Side-chain swaps in a minibinder against prefoldin subunit alpha

The target is prefoldin subunit alpha from Candidatus Woesearchaeota.

Target sequence: MSKMAEENDDNKAHESGHNHKEEAGDAELQQHYLDLQLLEAQIKELQQQAEAINSQVVEMSSAIASVQELSRDDKPKEALVPIAGGIFAKGEIKNTKNLVVSVGANVCVEKTADETVKLIKERLYELKKYNEQLVAQINQLSRATLSVESEVKNILRKKGSN

Starting binder sequence: MRELIEEAIDAVERLRRIFLAWAAFYAEQAEKLAREIEELEEAGDDDDDDDGYEFLEDLYDEARALARILRRREARLDRFKRFLIRVLRQSS

This is the structural model for those sequences.
Amino acid sequence: MSKMAEENDDNKAHESGHNHKEEAGDAELQQHYLDLQLLEAQIKELQQQAEAINSQVVEMSSAIASVQELSRDDKPKEALVPIAGGIFAKGEIKNTKNLVVSVGANVCVEKTADETVKLIKERLYELKKYNEQLVAQINQLSRATLSVESEVKNILRKKGSN
Amino acid sequence: MRELIEEAIDAVERLRRIFLAWAAFYAEQAEKLAREIEELEEAGDDDDDDDGYEFLEDLYDEARALARILRRREARLDRFKRFLIRVLRQSS
């Protein structure tokens, strides 16, 4: 009398007292539920990155329009200068031909309106390239949720058909 | 098993809400980009090259497409949630 059962699960179909396929199916289902939690965390992280990038795109696009409007003529323009906590001082922009532009690391340089617009367009181009990578990752993770759905449905339908 | 299905229902609902909010975000982004493109076209400057407009038009089209994709995924996740609820009730 052999103690060693079959290496092949197919032979256990007629042994009703033991059902290792149900335990394996439960473990596989557990893993897919954990995959949903992992996907949620990854998608939330991508959402935050996408929101930051898309906010910068709108800000920089609006900045181009503002720079072009400011430089349309050489007339001084009134402005409200924020001081703190919703308090503003009235000011006047006298020099509309040259702008002071932050270039990072607390460094600012003087640029013409045309130079400023070109700089902003270069930054927009880099943001667009980065956004394309994020969109690809969003699509990949979105498809992964469909894959988990399909596997979970397959497992649960097999249990129901027994 | 019942606890696993209940946890999955909760996880799918959280994902569904994320995709719903994400679709709304990209729909709003598309509206913002459309306004920015219109403002730049009204400026009528002699910069006729497509560099500025092309970047924004591509981003606009992408935001619209992504909003539609995310709405479809949200709807699919809702159906998946309903499937799990049905399985849970049949096991009681």

All structures and binding effects described here come from computation rather than experiment.

Design 1 makes the binder swap Glu62→Asp, and predicted affinity holds steady against the template, the best design so far. Glu62 hydrogen-bonds to target Asn131 and touches Val135, whereas the shorter Asp only grazes Asn131. Those contacts seem dispensable.

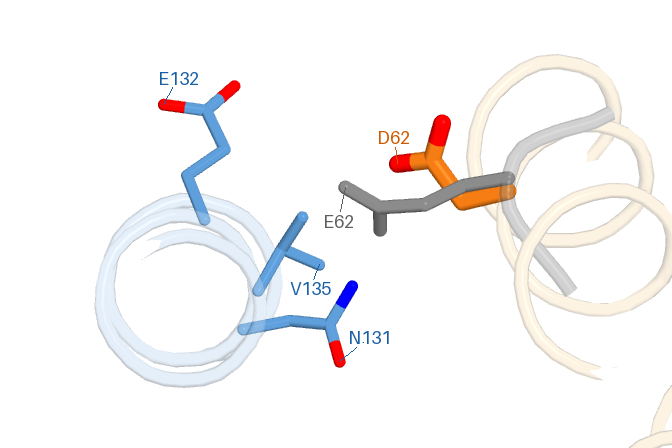
Glu62→Asp near target Asn131 and Val135, with the old side chain gray, the new one orange and target residues blue. In every panel, a dashed line is a polar contact in that particular model; the text goes by what most predictions agree on, which may be fewer bonds.

In design 2, Ile18→Val is computed to be neutral. Though smaller, Val keeps the contact with target Lys44 and also meets Ile43, so the extra carbon of Ile appears unnecessary.

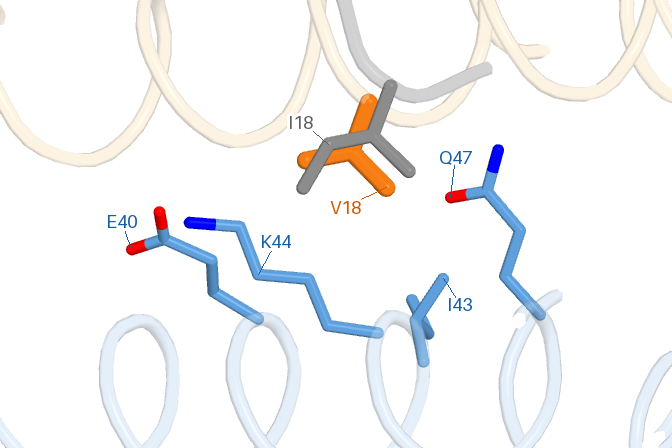
Ile18→Val beside target Ile43 and Lys44.

Design 3, Leu4→Phe, leaves predicted binding unchanged. Both side chains rest against target Gln30, and the aromatic ring finds no further partner.

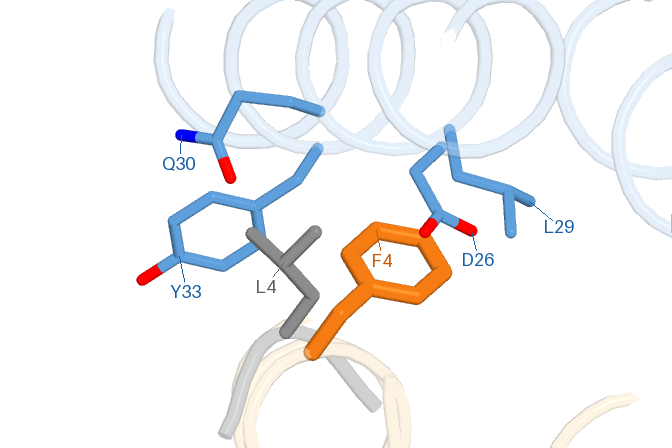
Leu4→Phe near target Leu29, Gln30 and Tyr33.

With Ala8→Leu in design 4, predicted affinity rises. Ala8, in the binder's first helix, scarcely reaches target Tyr33, while Leu lies against it. The longer hydrophobic side chain probably covers more of the aromatic ring. This design becomes the template.

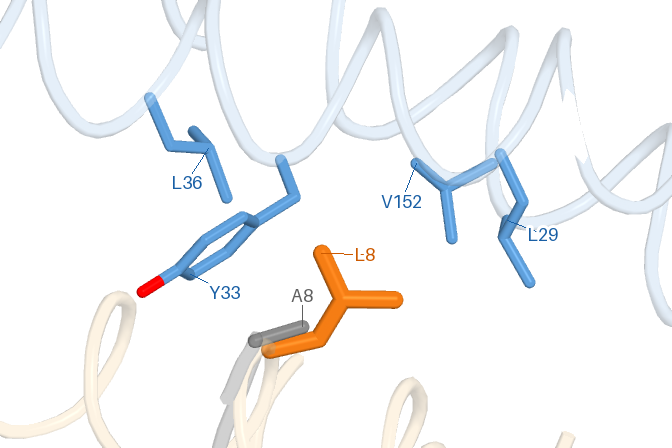
Ala8→Leu among target Leu29, Tyr33, Leu36 and Val152.

Design 5, Ile18→Thr/Asp49→Ile/Leu59→Met, ties with the template by the score. Thr18 trades target Glu40 and Lys44 for Ile43, and position 49 still only brushes target Lys121. In the binder's second helix, Met59 adds target Lys128 to the Val57 and Asn131 contacts of Leu. The swaps are not kept.

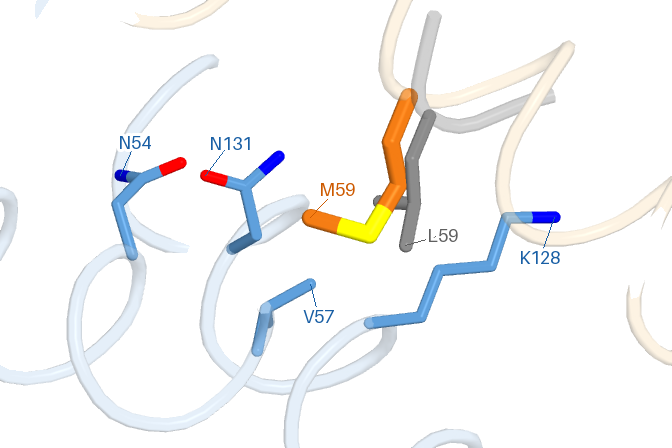
Leu59→Met near target Val57, Lys128 and Asn131.

Design 6, Leu56→Met/Leu59→Phe/Glu62→Lys, makes no difference to predicted affinity. Met56 newly reaches target Val57, and Phe59 reaches Leu127 and Lys128. However, Lys62 lacks the hydrogen bond to target Asn131, and binder Gln29 loses its bonds to target Asn54. Gains and losses may cancel.

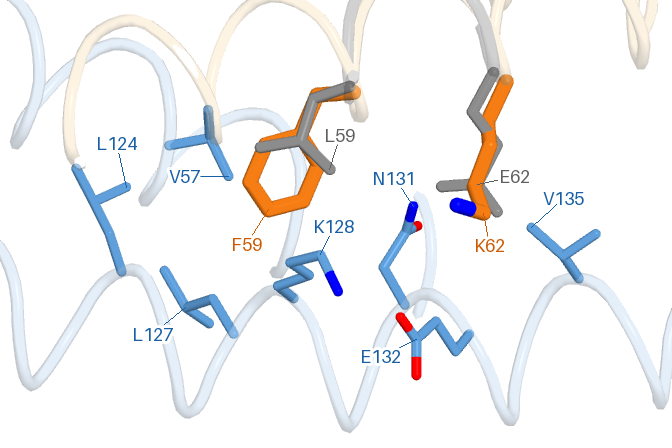
Leu59→Phe/Glu62→Lys near target Val57, Leu127, Lys128 and Asn131.

For design 7, Met1→Lys/Asp49→Arg/Leu84→Asp, computed binding stays level. Lys1 gives up Met's packing with target Leu29 and Lys159, forming a salt bridge to Glu22 while sitting near the like charge of Lys159. Positions 49 and 84 go from marginal contact to none, so they probably have little to lose.

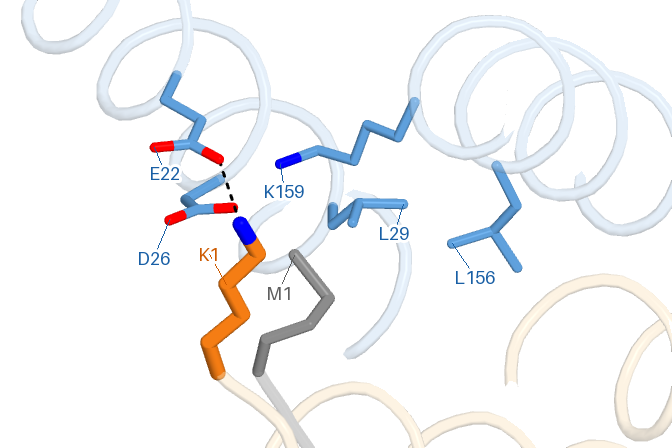
Met1→Lys near target Glu22, Leu29 and Lys159.

Design 8, Glu36→Gln/Leu59→Ile/Arg76→Ala, is also computed to be neutral. Gln36 still hydrogen-bonds near target Ser62, and Ile59 exchanges target Asn131 for Lys128. Ala76 keeps target Leu146 but forfeits the salt bridge to Glu149, which suggests that this ion pair is not essential.

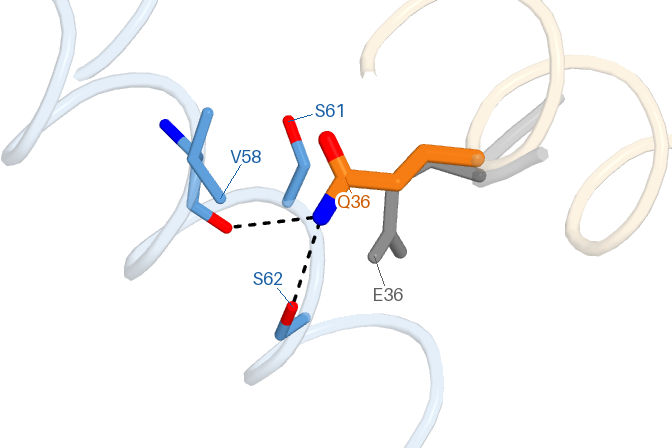
Glu36→Gln beside target Val58, Ser61 and Ser62.

Leu59→Ala, in design 9, does not shift predicted affinity. Ala loses the contacts with target Val57 and Asn131, but binder Phe55 now touches Val57 and may compensate. Neither enlarging nor shrinking position 59 has mattered.

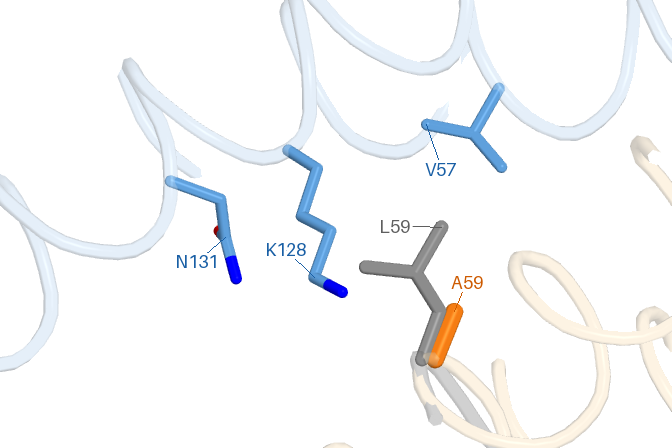
Leu59→Ala near target Val57, Lys128 and Asn131.

Design 10 carries Glu36→Gln alone and matches the template by the score. Glu hydrogen-bonds to the backbone of target Ser62, whereas Gln bonds to the Ser62 side chain and the Val58 backbone. This uncharged patch appears to accept either acid or amide.

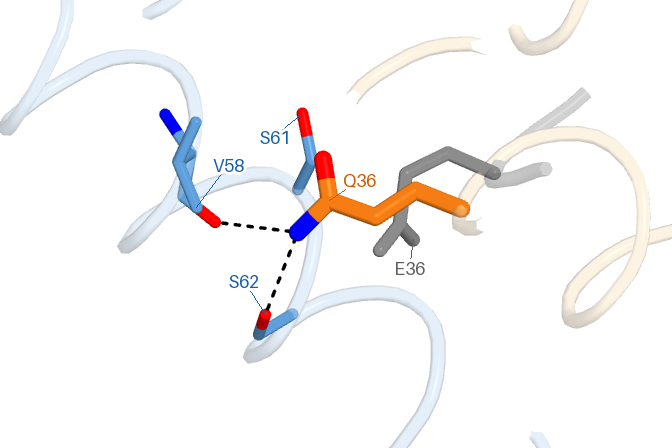
Glu36→Gln with target Val58, Ser61 and Ser62.

In design 11, Leu15→Arg/Phe80→Tyr/Phe83→Arg, predicted affinity falls sharply. Arg15 gains a salt bridge to target Glu40 and a hydrogen bond to the Leu36 backbone, but brings charge to a largely hydrophobic site, and binder Arg14 and Ile18 both lose packing with Glu40. Tyr80 loses contact with target Lys153. Arg83 gives up target Leu156 and sits near the positive Lys153. Poorly accommodated charge and lost hydrophobic contact are plausible causes, though no single swap can be blamed. The template stays.

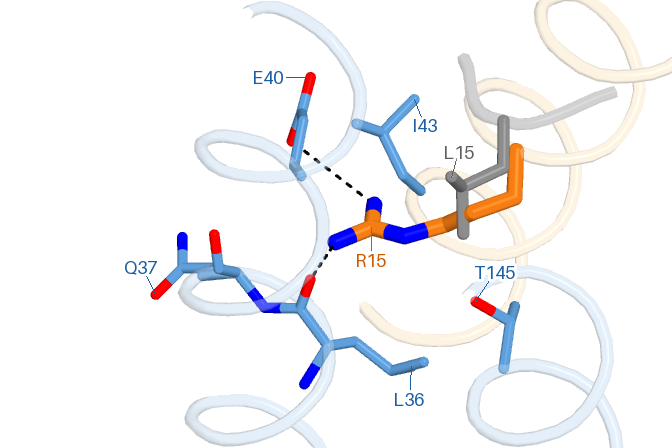
Leu15→Arg among target Leu36, Glu40, Ile43 and Thr145.

Design 12, Asp49→Gln, has no effect on predicted binding. Asp only skims target Lys121 and Gln has no stable partner, consistent with a position outside the interface proper.

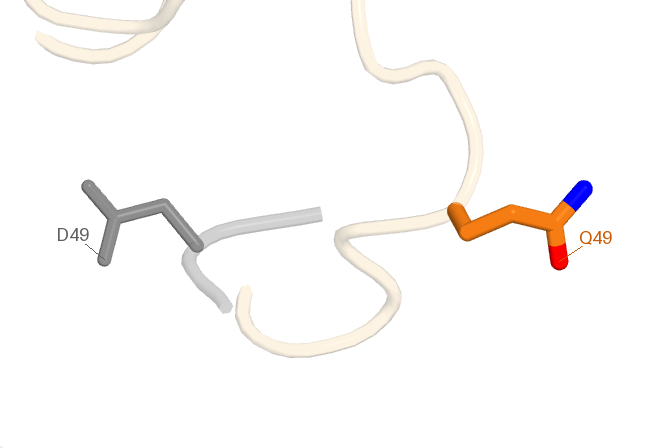
Asp49→Gln with the old binder overlaid on the new pose and no target residue near enough to draw.

Design 13, Ile18→Arg/Leu66→Gln/Arg76→Glu, is level with the template by the score. Arg18 forms a salt bridge with target Glu40 and a hydrogen bond with Gln47, but lies near the positive Lys44. Gln66 keeps target Val135 and loses Ile138, while Glu76 gives up the bridge to target Glu149. The new polar contacts may offset these losses.

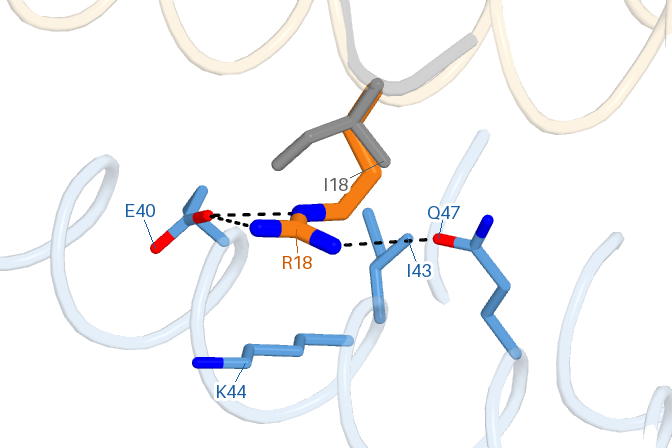
Ile18→Arg among target Glu40, Ile43, Lys44 and Gln47.

Design 14, Leu15→Met/Trp22→Leu/Glu62→Asp, is predicted to boost binding. Where Leu15 touches target Leu36 and Glu40, the flexible Met reaches Leu39, Glu40, Ile43 and Thr145, bridging two target helices. Leu22 retains only target Gln47, shedding Trp's contacts with Ile43, Leu46 and Ile138. Asp62 loses the bond to target Asn131 and lies near the negative Glu132.

Glu62→Asp was neutral on the starting binder, so the gain more likely comes from position 15, position 22 or both. Met may fit the hydrophobic surface better and Leu may relieve crowding, but neither is tested alone. All three swaps enter the template.

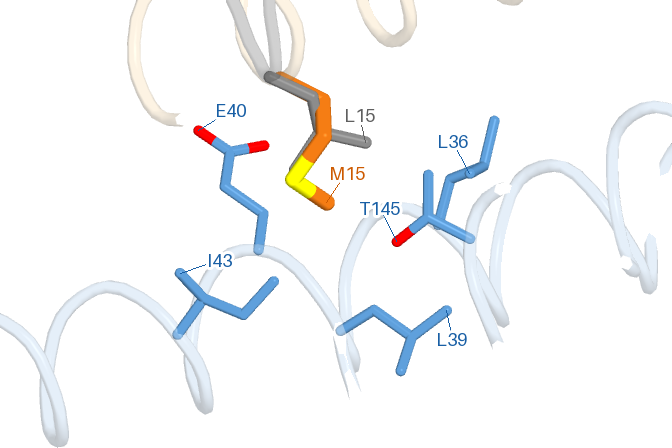
Leu15→Met among target Leu39, Glu40, Ile43 and Thr145.

With Leu8→Asp/Asp58→Glu/Leu66→Phe in design 15, predicted affinity is unchanged. Glu58 preserves the salt bridge to target Lys128, and Phe66 meets the same target Val135, Ile138 and Asn139 as Leu. Asp8 only grazes target Tyr33. The contacts do not explain why this loss is tolerated, and it cautions against treating Leu8 as indispensable.

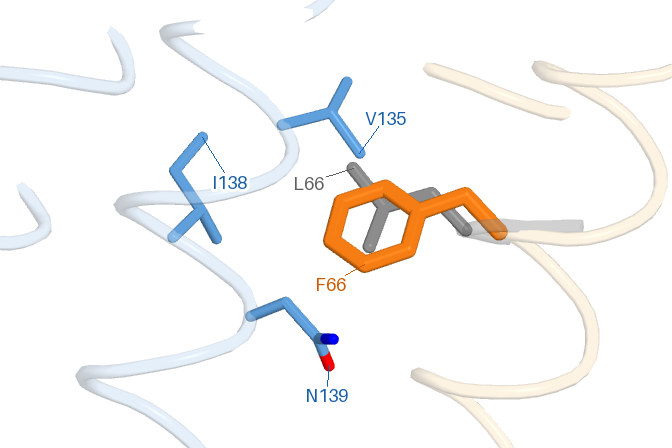
Leu66→Phe beside target Val135, Ile138 and Asn139.

Design 16, Leu4→Glu/Arg14→Val/Arg73→Tyr, is computed to be neither favorable nor unfavorable. Glu4 approaches the like charge of target Asp26, and Val14 touches target Glu40 without a salt bridge. Tyr73 keeps target Ser142 and Leu146 but loses Arg's hydrogen bonds to Asn139 and Ser142. It also removes a positive charge beside target Arg143, which may balance the cost.

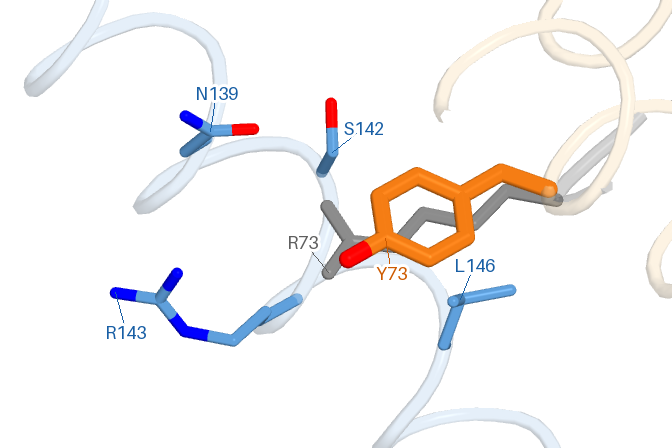
Arg73→Tyr near target Asn139, Ser142, Arg143 and Leu146.

Design 17, Leu4→Val/Phe25→Trp/Leu59→Ile, leaves computed binding where it was. Val4 retains target Leu29 and Gln30, and Ile59 retains Val57 and Lys128 but drops Asn131. Trp25 covers the same target Ala50, Glu51 and Asn54 as Phe, so its larger ring seems to add little.

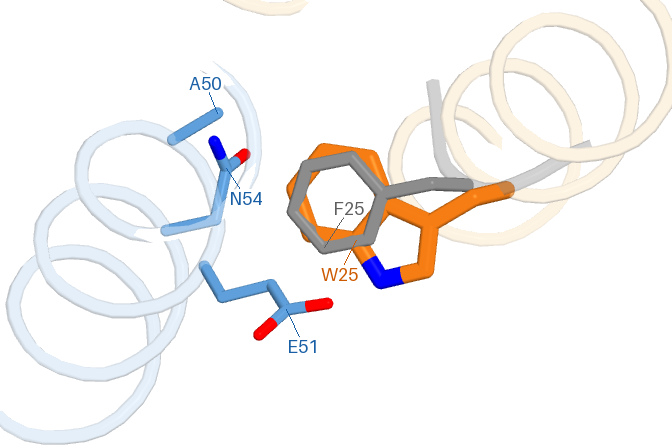
Phe25→Trp beside target Ala50, Glu51 and Asn54.

The best design overall is design 14, which carries Ala8→Leu/Leu15→Met/Trp22→Leu/Glu62→Asp. It is superior to the starting binder by the score, and its interface is modelled with confidence.

Final binder sequence: MRELIEELIDAVERMRRIFLALAAFYAEQAEKLAREIEELEEAGDDDDDDDGYEFLEDLYDDARALARILRRREARLDRFKRFLIRVLRQSS

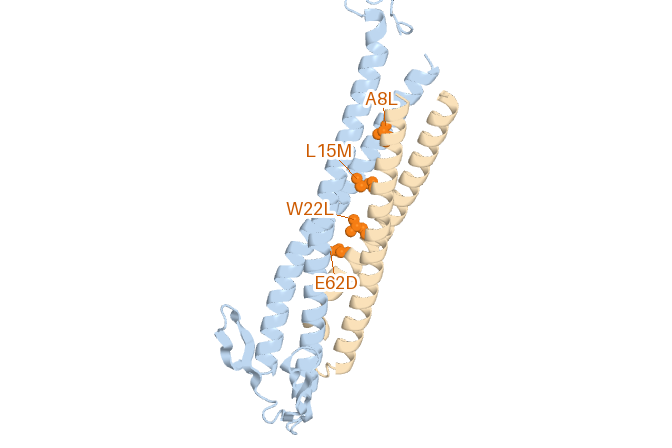
The final complex, with the target pale blue, the binder pale orange and side chains that differ from the start as orange spheres.

The predictions favor a binder that lays uncharged, hydrophobic side chains along the target's helices. Leu is preferred to Ala at binder position 8, facing target Tyr33, although Asp is tolerated in one combination. Met15, against target Leu39, Ile43 and Thr145, is favored in company with Leu22. The best design also keeps Phe19 against target Ile43 and Thr145, a contact never tested by a swap, and Phe80 and Phe83 against the stretch from target Glu149 to Leu156.

Polar contacts appear more negotiable. Binder position 36 takes Glu or Gln, and the salt bridges from Arg14 and Arg76 can each be lost, alongside other swaps, without a predicted penalty. Positions 4, 18, 49, 59 and 62 accept varied side chains, and extra bulk at 4, 25, 59 or 66 brings no computed gain. The combination to avoid is Arg15 with Tyr80 and Arg83, which places positive charge beside the target's hydrophobic surface and next to its Lys153.